Interviewer: How does a nanobody grip a site where exposed hydrophobic side chains sit among charges and bare loop backbone? That is the problem posed by this bacterial DUF433 domain-containing protein.

Target: MNTKGRKPDPPGDWRDRISVDPNVCHGKPCIKGTRIMVSIILDYLSASEPVEEIVRQYPSLTREDIQAAMQYAAWLAHEEEEHPLHSETTV

Starting nanobody: EVKLVESGGGLVQPGGSLRLSCAASGSILSFPNMGWYRQTPGKQRDLVADISRSGSTYYGDSVKGRFTISRDNTKNTVYLQMNSLKPEDTAVYYCYGLTRDSGSYWGQGTQVTVSS

Predicted complex (target, then binder):
Amino acid sequence: MNTKGRKPDPPGDWRDRISVDPNVCHGKPCIKGTRIMVSIILDYLSASEPVEEIVRQYPSLTREDIQAAMQYAAWLAHEEEEHPLHSETTV
Amino acid sequence: EVKLVESGGGLVQPGGSLRLSCAASGSILSFPNMGWYRQTPGKQRDLVADISRSGSTYYGDSVKGRFTISRDNTKNTVYLQMNSLKPEDTAVYYCYGLTRDSGSYWGQGTQVTVSS
């Protein structure tokens, strides 16, 4: 059974909280209703800033918005894993 | 670089159907994600549907079950089949492509009007 840890009511898809609009943040993904780029949130997280500090710096964000930014990055990483994986697959 | 050109919009009666096309001037496989947003005057763009390079699809709640996104990689074209159209589907529909560096490319938009 490949069951990851459980969360009470998983958040929806990152697209529920992140939007792309050419007139907002030069078309980069932003938290809906804000001008806060997903990349800025990820920069804070990669610097090991606690979620509480991120929300303090950007009070319009919710914890769910920050989770959506992480979901976006994870999704993108998976999409970049790419095509048929046969250059070195030996199974 | 890649240009996106929408077509297929128009005037249709409630309950009708339209099929939108988004032709890309280059390979659509260069985009991790492609799809459609729509916009009514005075409102922000709403995500309608998208399809990832791996083929996963996502639909906004208001269109789920009525709209179908698909693509033809050999024609570098993404399609949106819109069935059971309602007046609230009236909007300008924009094709978009999300790039690997989290940028975006956009088409010019095509008007869809659902009115009796």

Designer: It has to cover the greasy surface while giving buried polar groups partners to replace water. At the start, the binder's framework meets the target's V20 and P22, CDR1 lies against W75 and L76, CDR2 pairs with R15, E79 and E80, and CDR3 reaches P29 and Y72. Numbering is sequential along each chain. All structures and outcomes here are computed from predicted interfaces, not measured.

Interviewer: The first trial makes the binder mutations N33->A, S52->N and Y58->G. What happens?

Designer: It outperforms the start in silico, and all three carry forward. The pose shifts. Position 52 trades a hydrogen bond with the target's E79 for packing against W75 and a bond to its backbone, while A33 keeps touching that ring. G58 gives up the tyrosine's contacts with the target's D13 and D16. Binder D50 and S56 also engage W75, so gathering around this tryptophan may be the benefit.

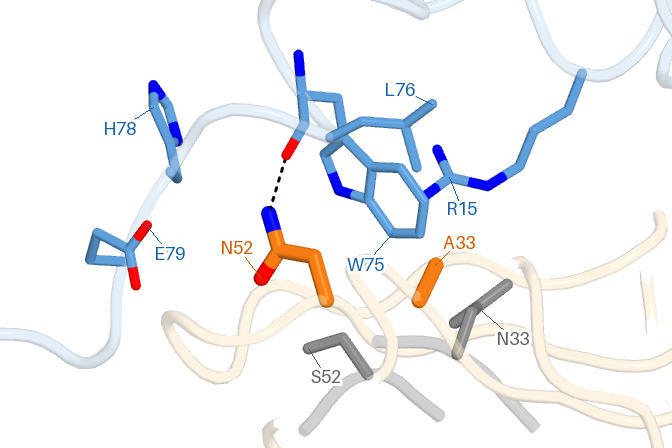
S52->N and N33->A near target W75, L76 and E79, with old side chains gray, new ones orange and target residues blue. The close-ups each come from a single predicted structure, whose polar contacts are dashed; the text follows the consensus of the predictions, so the two can differ.

Interviewer: What about D50->N, S54->R and T57->S in CDR2?

Designer: They underperform the best design so far by a wide margin in silico. N50 hydrogen-bonds to the target's R15 but cannot keep the salt bridge, and binder R53 loses its own with E79. R54's new bond to target H78 apparently cannot compensate, and position 57 stays peripheral.

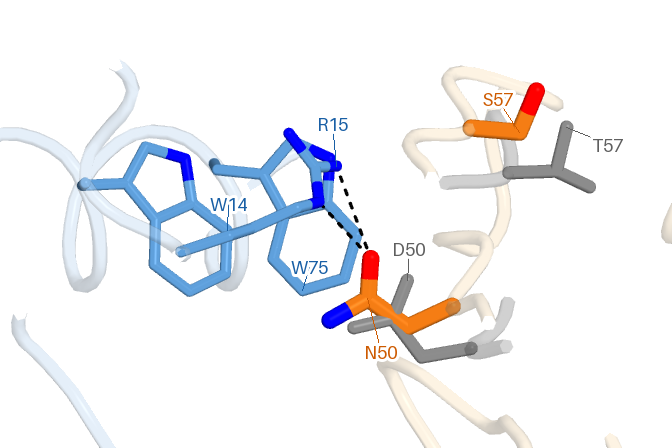
D50->N and T57->S beside target R15 and W75.

Interviewer: And P32->F with S102->Y?

Designer: In silico, the pair underperforms badly, with no reliable pose. The CDR1 proline rested against the target's L76, and the CDR3 serine only grazed G27 to P29. Both positions gain bulk, but I can't assign blame.

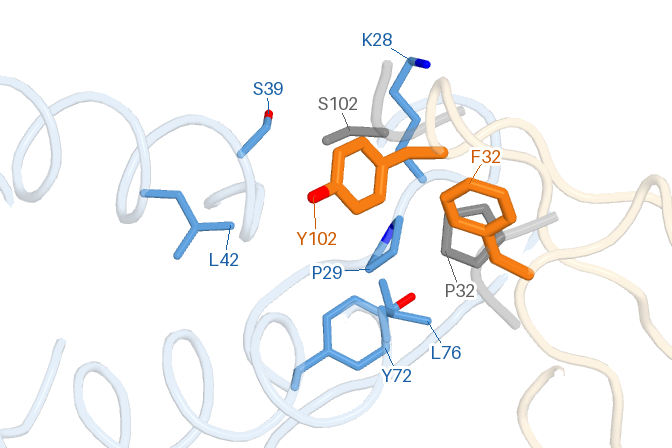
S102->Y and P32->F near target P29, Y72 and L76.

Interviewer: Next come P32->Y, S56->Y and G58->E.

Designer: This variant heavily underperforms in silico and cannot be placed with confidence. A ring at 32 may crowd the target's L76, though the serine that bonded to target W75 is also gone.

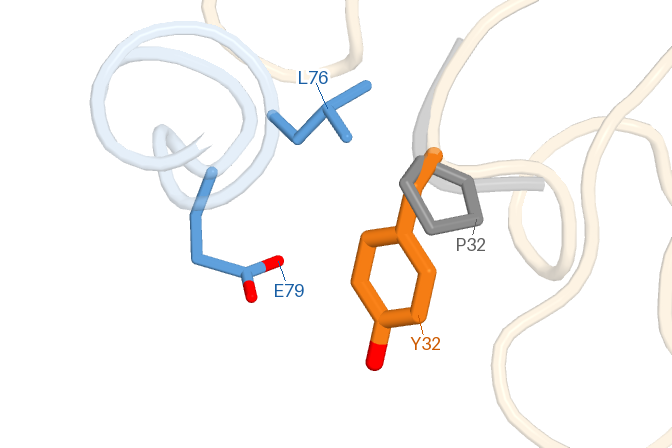
P32->Y by target L76 and E79, overlaid on the earlier pose.

Interviewer: How do A33->L, N52->A and S102->G fare?

Designer: They underperform severely in silico, leaving the binding mode uncertain. Alanine cannot make N52's side-chain bond to the target's W75 backbone, and leucine may be too large beside that ring.

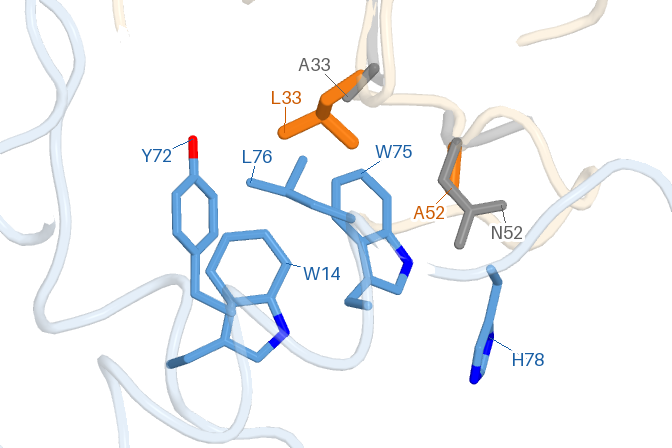
N52->A and A33->L around target W75, overlaid on the earlier pose.

Interviewer: In CDR3, what do L98->P and G103->N do?

Designer: They underperform in silico. Leucine lay against the target's V20 and L76, whereas proline makes only glancing contact, and N103 merely skims K28. Binder Y37 also loses its bond to the V20 backbone. Poorer hydrophobic filling is a plausible cause.

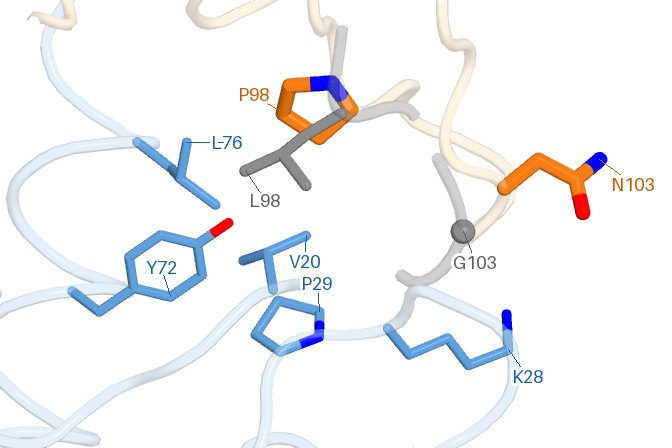
L98->P and G103->N near target V20, K28 and L76.

Interviewer: Suppose we take I51->V and S54->T.

Designer: That combination underperforms in silico. Position 51 hardly reaches the target's W75 either way, and T54 sits closer to H78 and E79 than serine did. The contacts don't explain the loss.

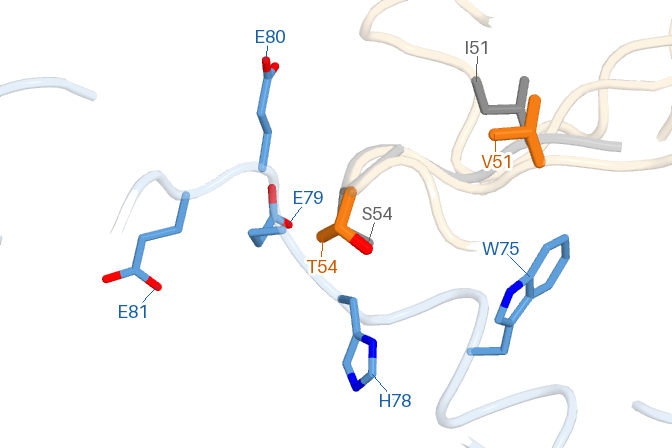
S54->T and I51->V near target W75, H78 and E79.

Interviewer: What follows from P32->I and G103->Q?

Designer: The pair outperforms the best design so far in silico, and both are kept. I32 maintains contact with the target's L76, while Q103 lies loosely along H26 to K28. Binder L98 lets go of V20. Isoleucine may suit its leucine neighbour better, but the contacts show no clear cause.

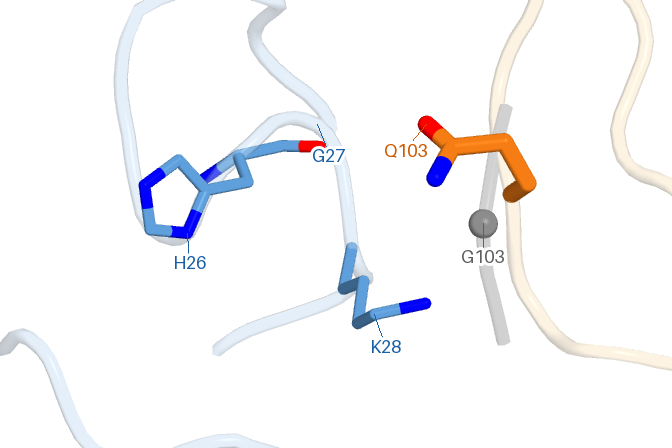
G103->Q alongside target H26, G27 and K28.

Interviewer: Then I32->T, A33->R and L98->A?

Designer: These greatly underperform in silico, and no dependable pose emerges. The old side chains covered the target's L76, W75 and P29. Trimming two and putting a long, charged arginine between them probably spoils that hydrophobic fit.

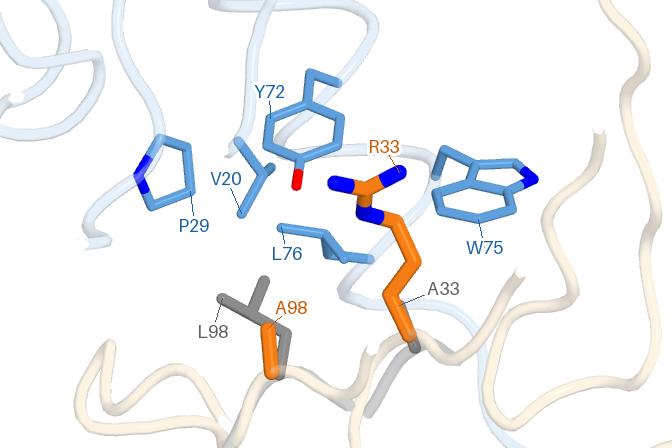
A33->R and L98->A near target P29, W75 and L76, overlaid on the earlier pose.

Interviewer: What of A33->G, N52->G and D101->I?

Designer: The trial underperforms by a long way in silico. I101 reaches the target's L76, which aspartate did not, but both glycines nearly lose touch with W75. The pose shifts and binder Y37's bond to V20 breaks, suggesting that the tryptophan contacts help position the whole nanobody.

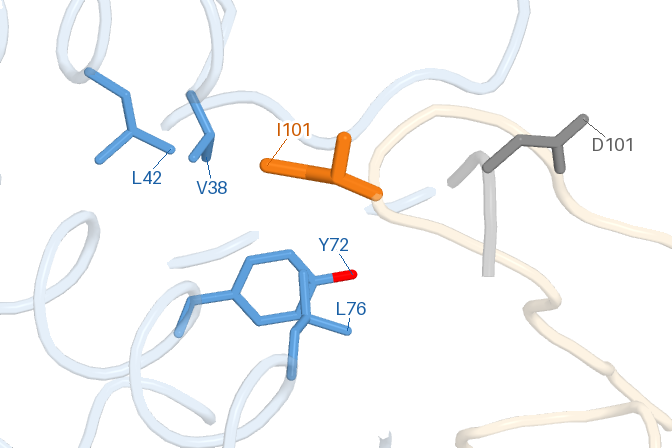
D101->I near target L42, Y72 and L76, with the old binder overlaid on the new pose.

Interviewer: Consider L98->D with S104->R.

Designer: In silico it underperforms drastically, without a trustworthy pose. Aspartate puts a charge where leucine met the target's P29 and L76, a likely desolvation cost. Arginine also replaces the small hydroxyl that bonded to the target's G27 backbone.

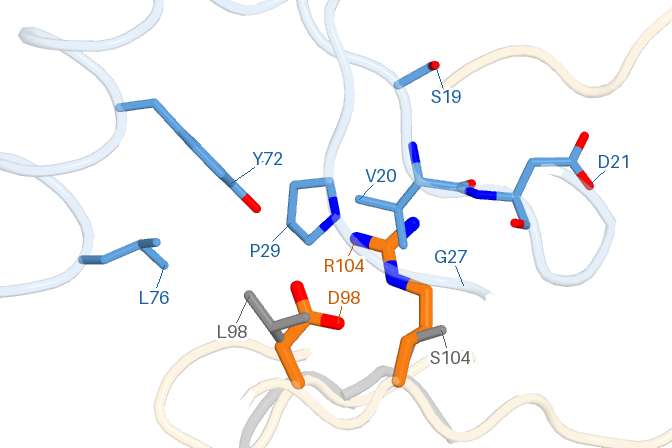
S104->R and L98->D near target G27, P29 and L76, overlaid on the earlier pose.

Interviewer: And Y96->V with L98->G?

Designer: The variant falls far behind, underperforming in silico with its placement unresolved. Y96 covered the target's V20, and L98 its P29 and L76, so shrinking both presumably leaves a hollow.

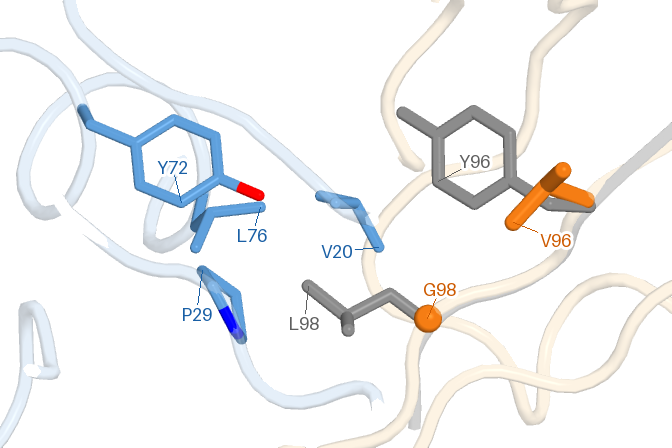
L98->G and Y96->V near target V20, P29 and L76, overlaid on the earlier pose.

Interviewer: Back in CDR2, how about N52->A, S54->H and S56->F?

Designer: They underperform markedly in silico and yield no convincing complex. The hydrogen bonds from N52 and S56 to the target's W75 become impossible, and histidine adds bulk where S54 now nestles against H78 and E79. Any of these could matter.

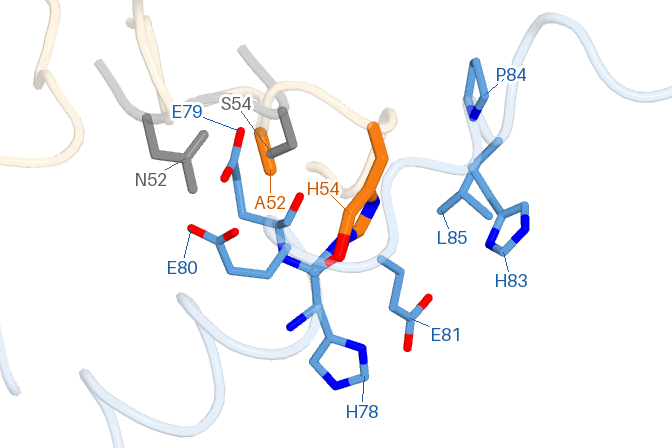
S54->H and N52->A near target H78, E79 and E80.

Interviewer: What do R53->L and S56->T bring?

Designer: They underperform sharply in silico, and the pose is uncertain. Leucine cannot replace arginine's salt bridge with the target's E79. That seems the likelier cost, since threonine retains a hydroxyl for W75, though its methyl could interfere.

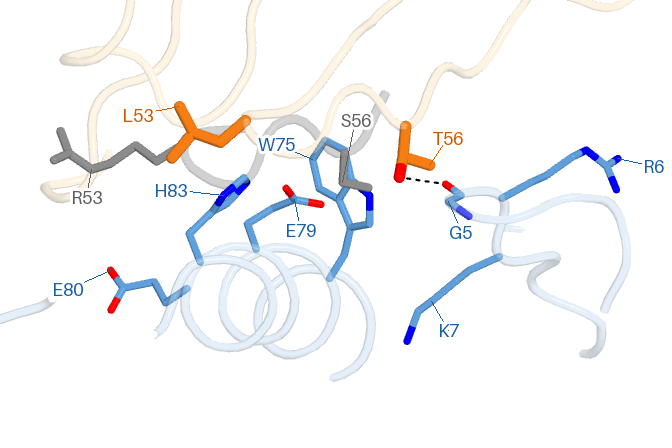
R53->L and S56->T near target W75, E79 and E80.

Interviewer: Now Y96->L and S104->Y?

Designer: This design substantially underperforms in silico. L96 scarcely reaches the target's V20. Y104 gains contact with V20 and P29 and bonds to Y72, but gives up the G27 bond. The pose shifts and binder Y37 loses the V20 backbone, so the new contacts may come at the expense of established ones.

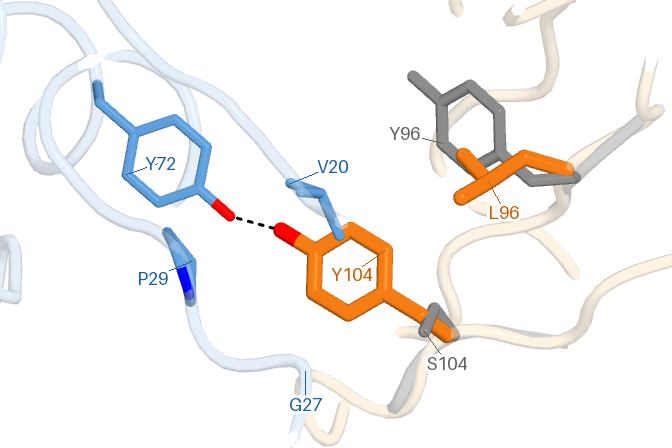
S104->Y and Y96->L near target V20, P29 and Y72, with the old binder overlaid on the new pose.

Interviewer: Where do D50->G and G58->S lead?

Designer: To a variant that strongly underperforms in silico and has no credible pose. G58 only brushed the target's R15, whereas D50 formed a salt bridge with it and touched W75. Like the asparagine variant, this suggests the charge matters, though neither isolates it.

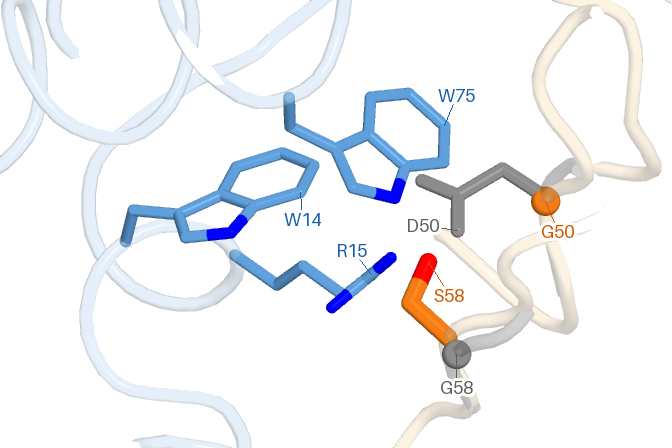
D50->G and G58->S beside target R15 and W75, overlaid on the earlier pose.

Interviewer: What about I32->G, G58->Y and Q103->G?

Designer: Together they underperform by a large margin in silico. G32 largely releases the target's L76, and G103 has no stable contact. The restored tyrosine regains target D13 and R15, but binder D50 loses its packing against R15 and W75, perhaps displaced by the ring.

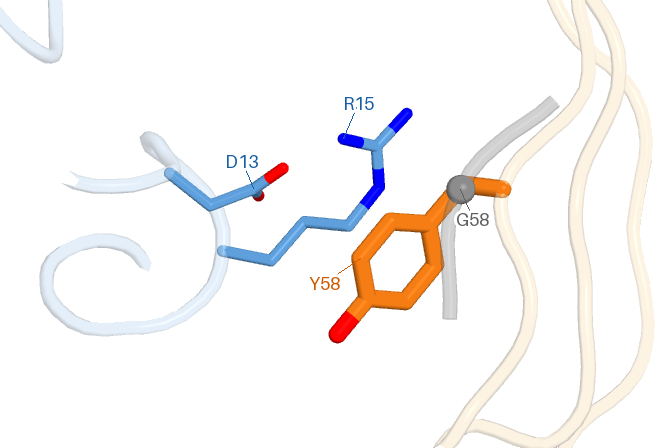
G58->Y beside target D13 and R15.

Interviewer: And Y59->F, D101->S and S102->W?

Designer: In silico they outperform the best design so far, and all are retained. Where serine only skimmed the surface, W102 settles among the target's P29, V38, L42, Y72, A73 and L76. S101's backbone bonds to target K28, binder S104 adds a backbone bond with G27, and F59 stays marginal. Burying the indole is the likeliest gain, although it isn't tested alone.

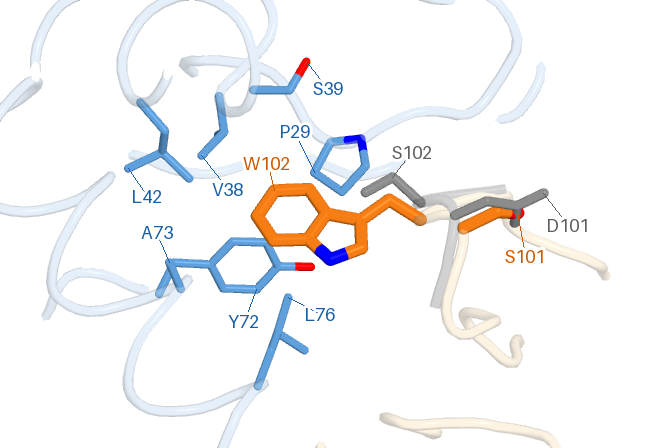
S102->W and D101->S near target P29, V38, L42, Y72, A73 and L76.

Interviewer: Which design is best overall?

Designer: That one. It far outperforms the start in silico, with a confidently predicted interface.

Final nanobody: EVKLVESGGGLVQPGGSLRLSCAASGSILSFIAMGWYRQTPGKQRDLVADINRSGSTGFGDSVKGRFTISRDNTKNTVYLQMNSLKPEDTAVYYCYGLTRSWQSYWGQGTQVTVSS

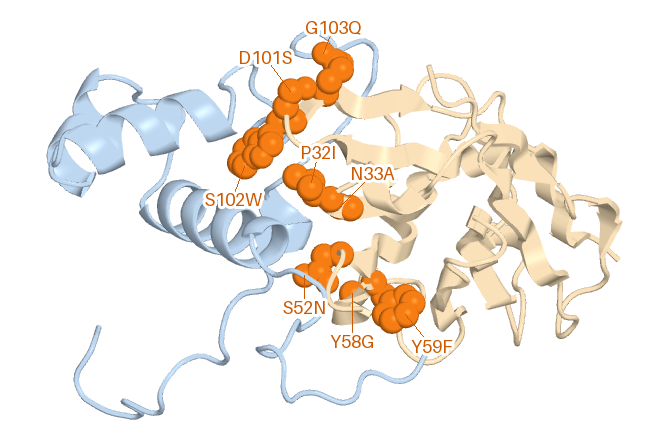
The final complex, with the target pale blue, the binder pale orange and side chains that differ from the start as orange spheres.

Interviewer: So what does this target want from a binder?

Designer: The predictions favor hydrophobic cover with well-placed polar partners, though every trial combines mutations, so individual roles are inferred. Binder W102 fills the patch around the target's L42 and Y72, while aliphatic I32 and L98 cover L76. Small A33 and hydrogen-bonding N52 and S56 surround target W75, with glycine at 58 leaving room nearby. Binder D50 and R53 supply opposite charges for R15 and E79. Binder Y37, Y96 and W106 hold V20, and S101, Q103 and S104 bond to the loop from H26 to K28.

The predictions disfavor designs that remove those salt bridges, strip the hydrogen bonds to W75, put aromatics at 32 or bulk at 33, or shrink or charge position 98. An added contact seems worthwhile only when the existing anchors stay in place.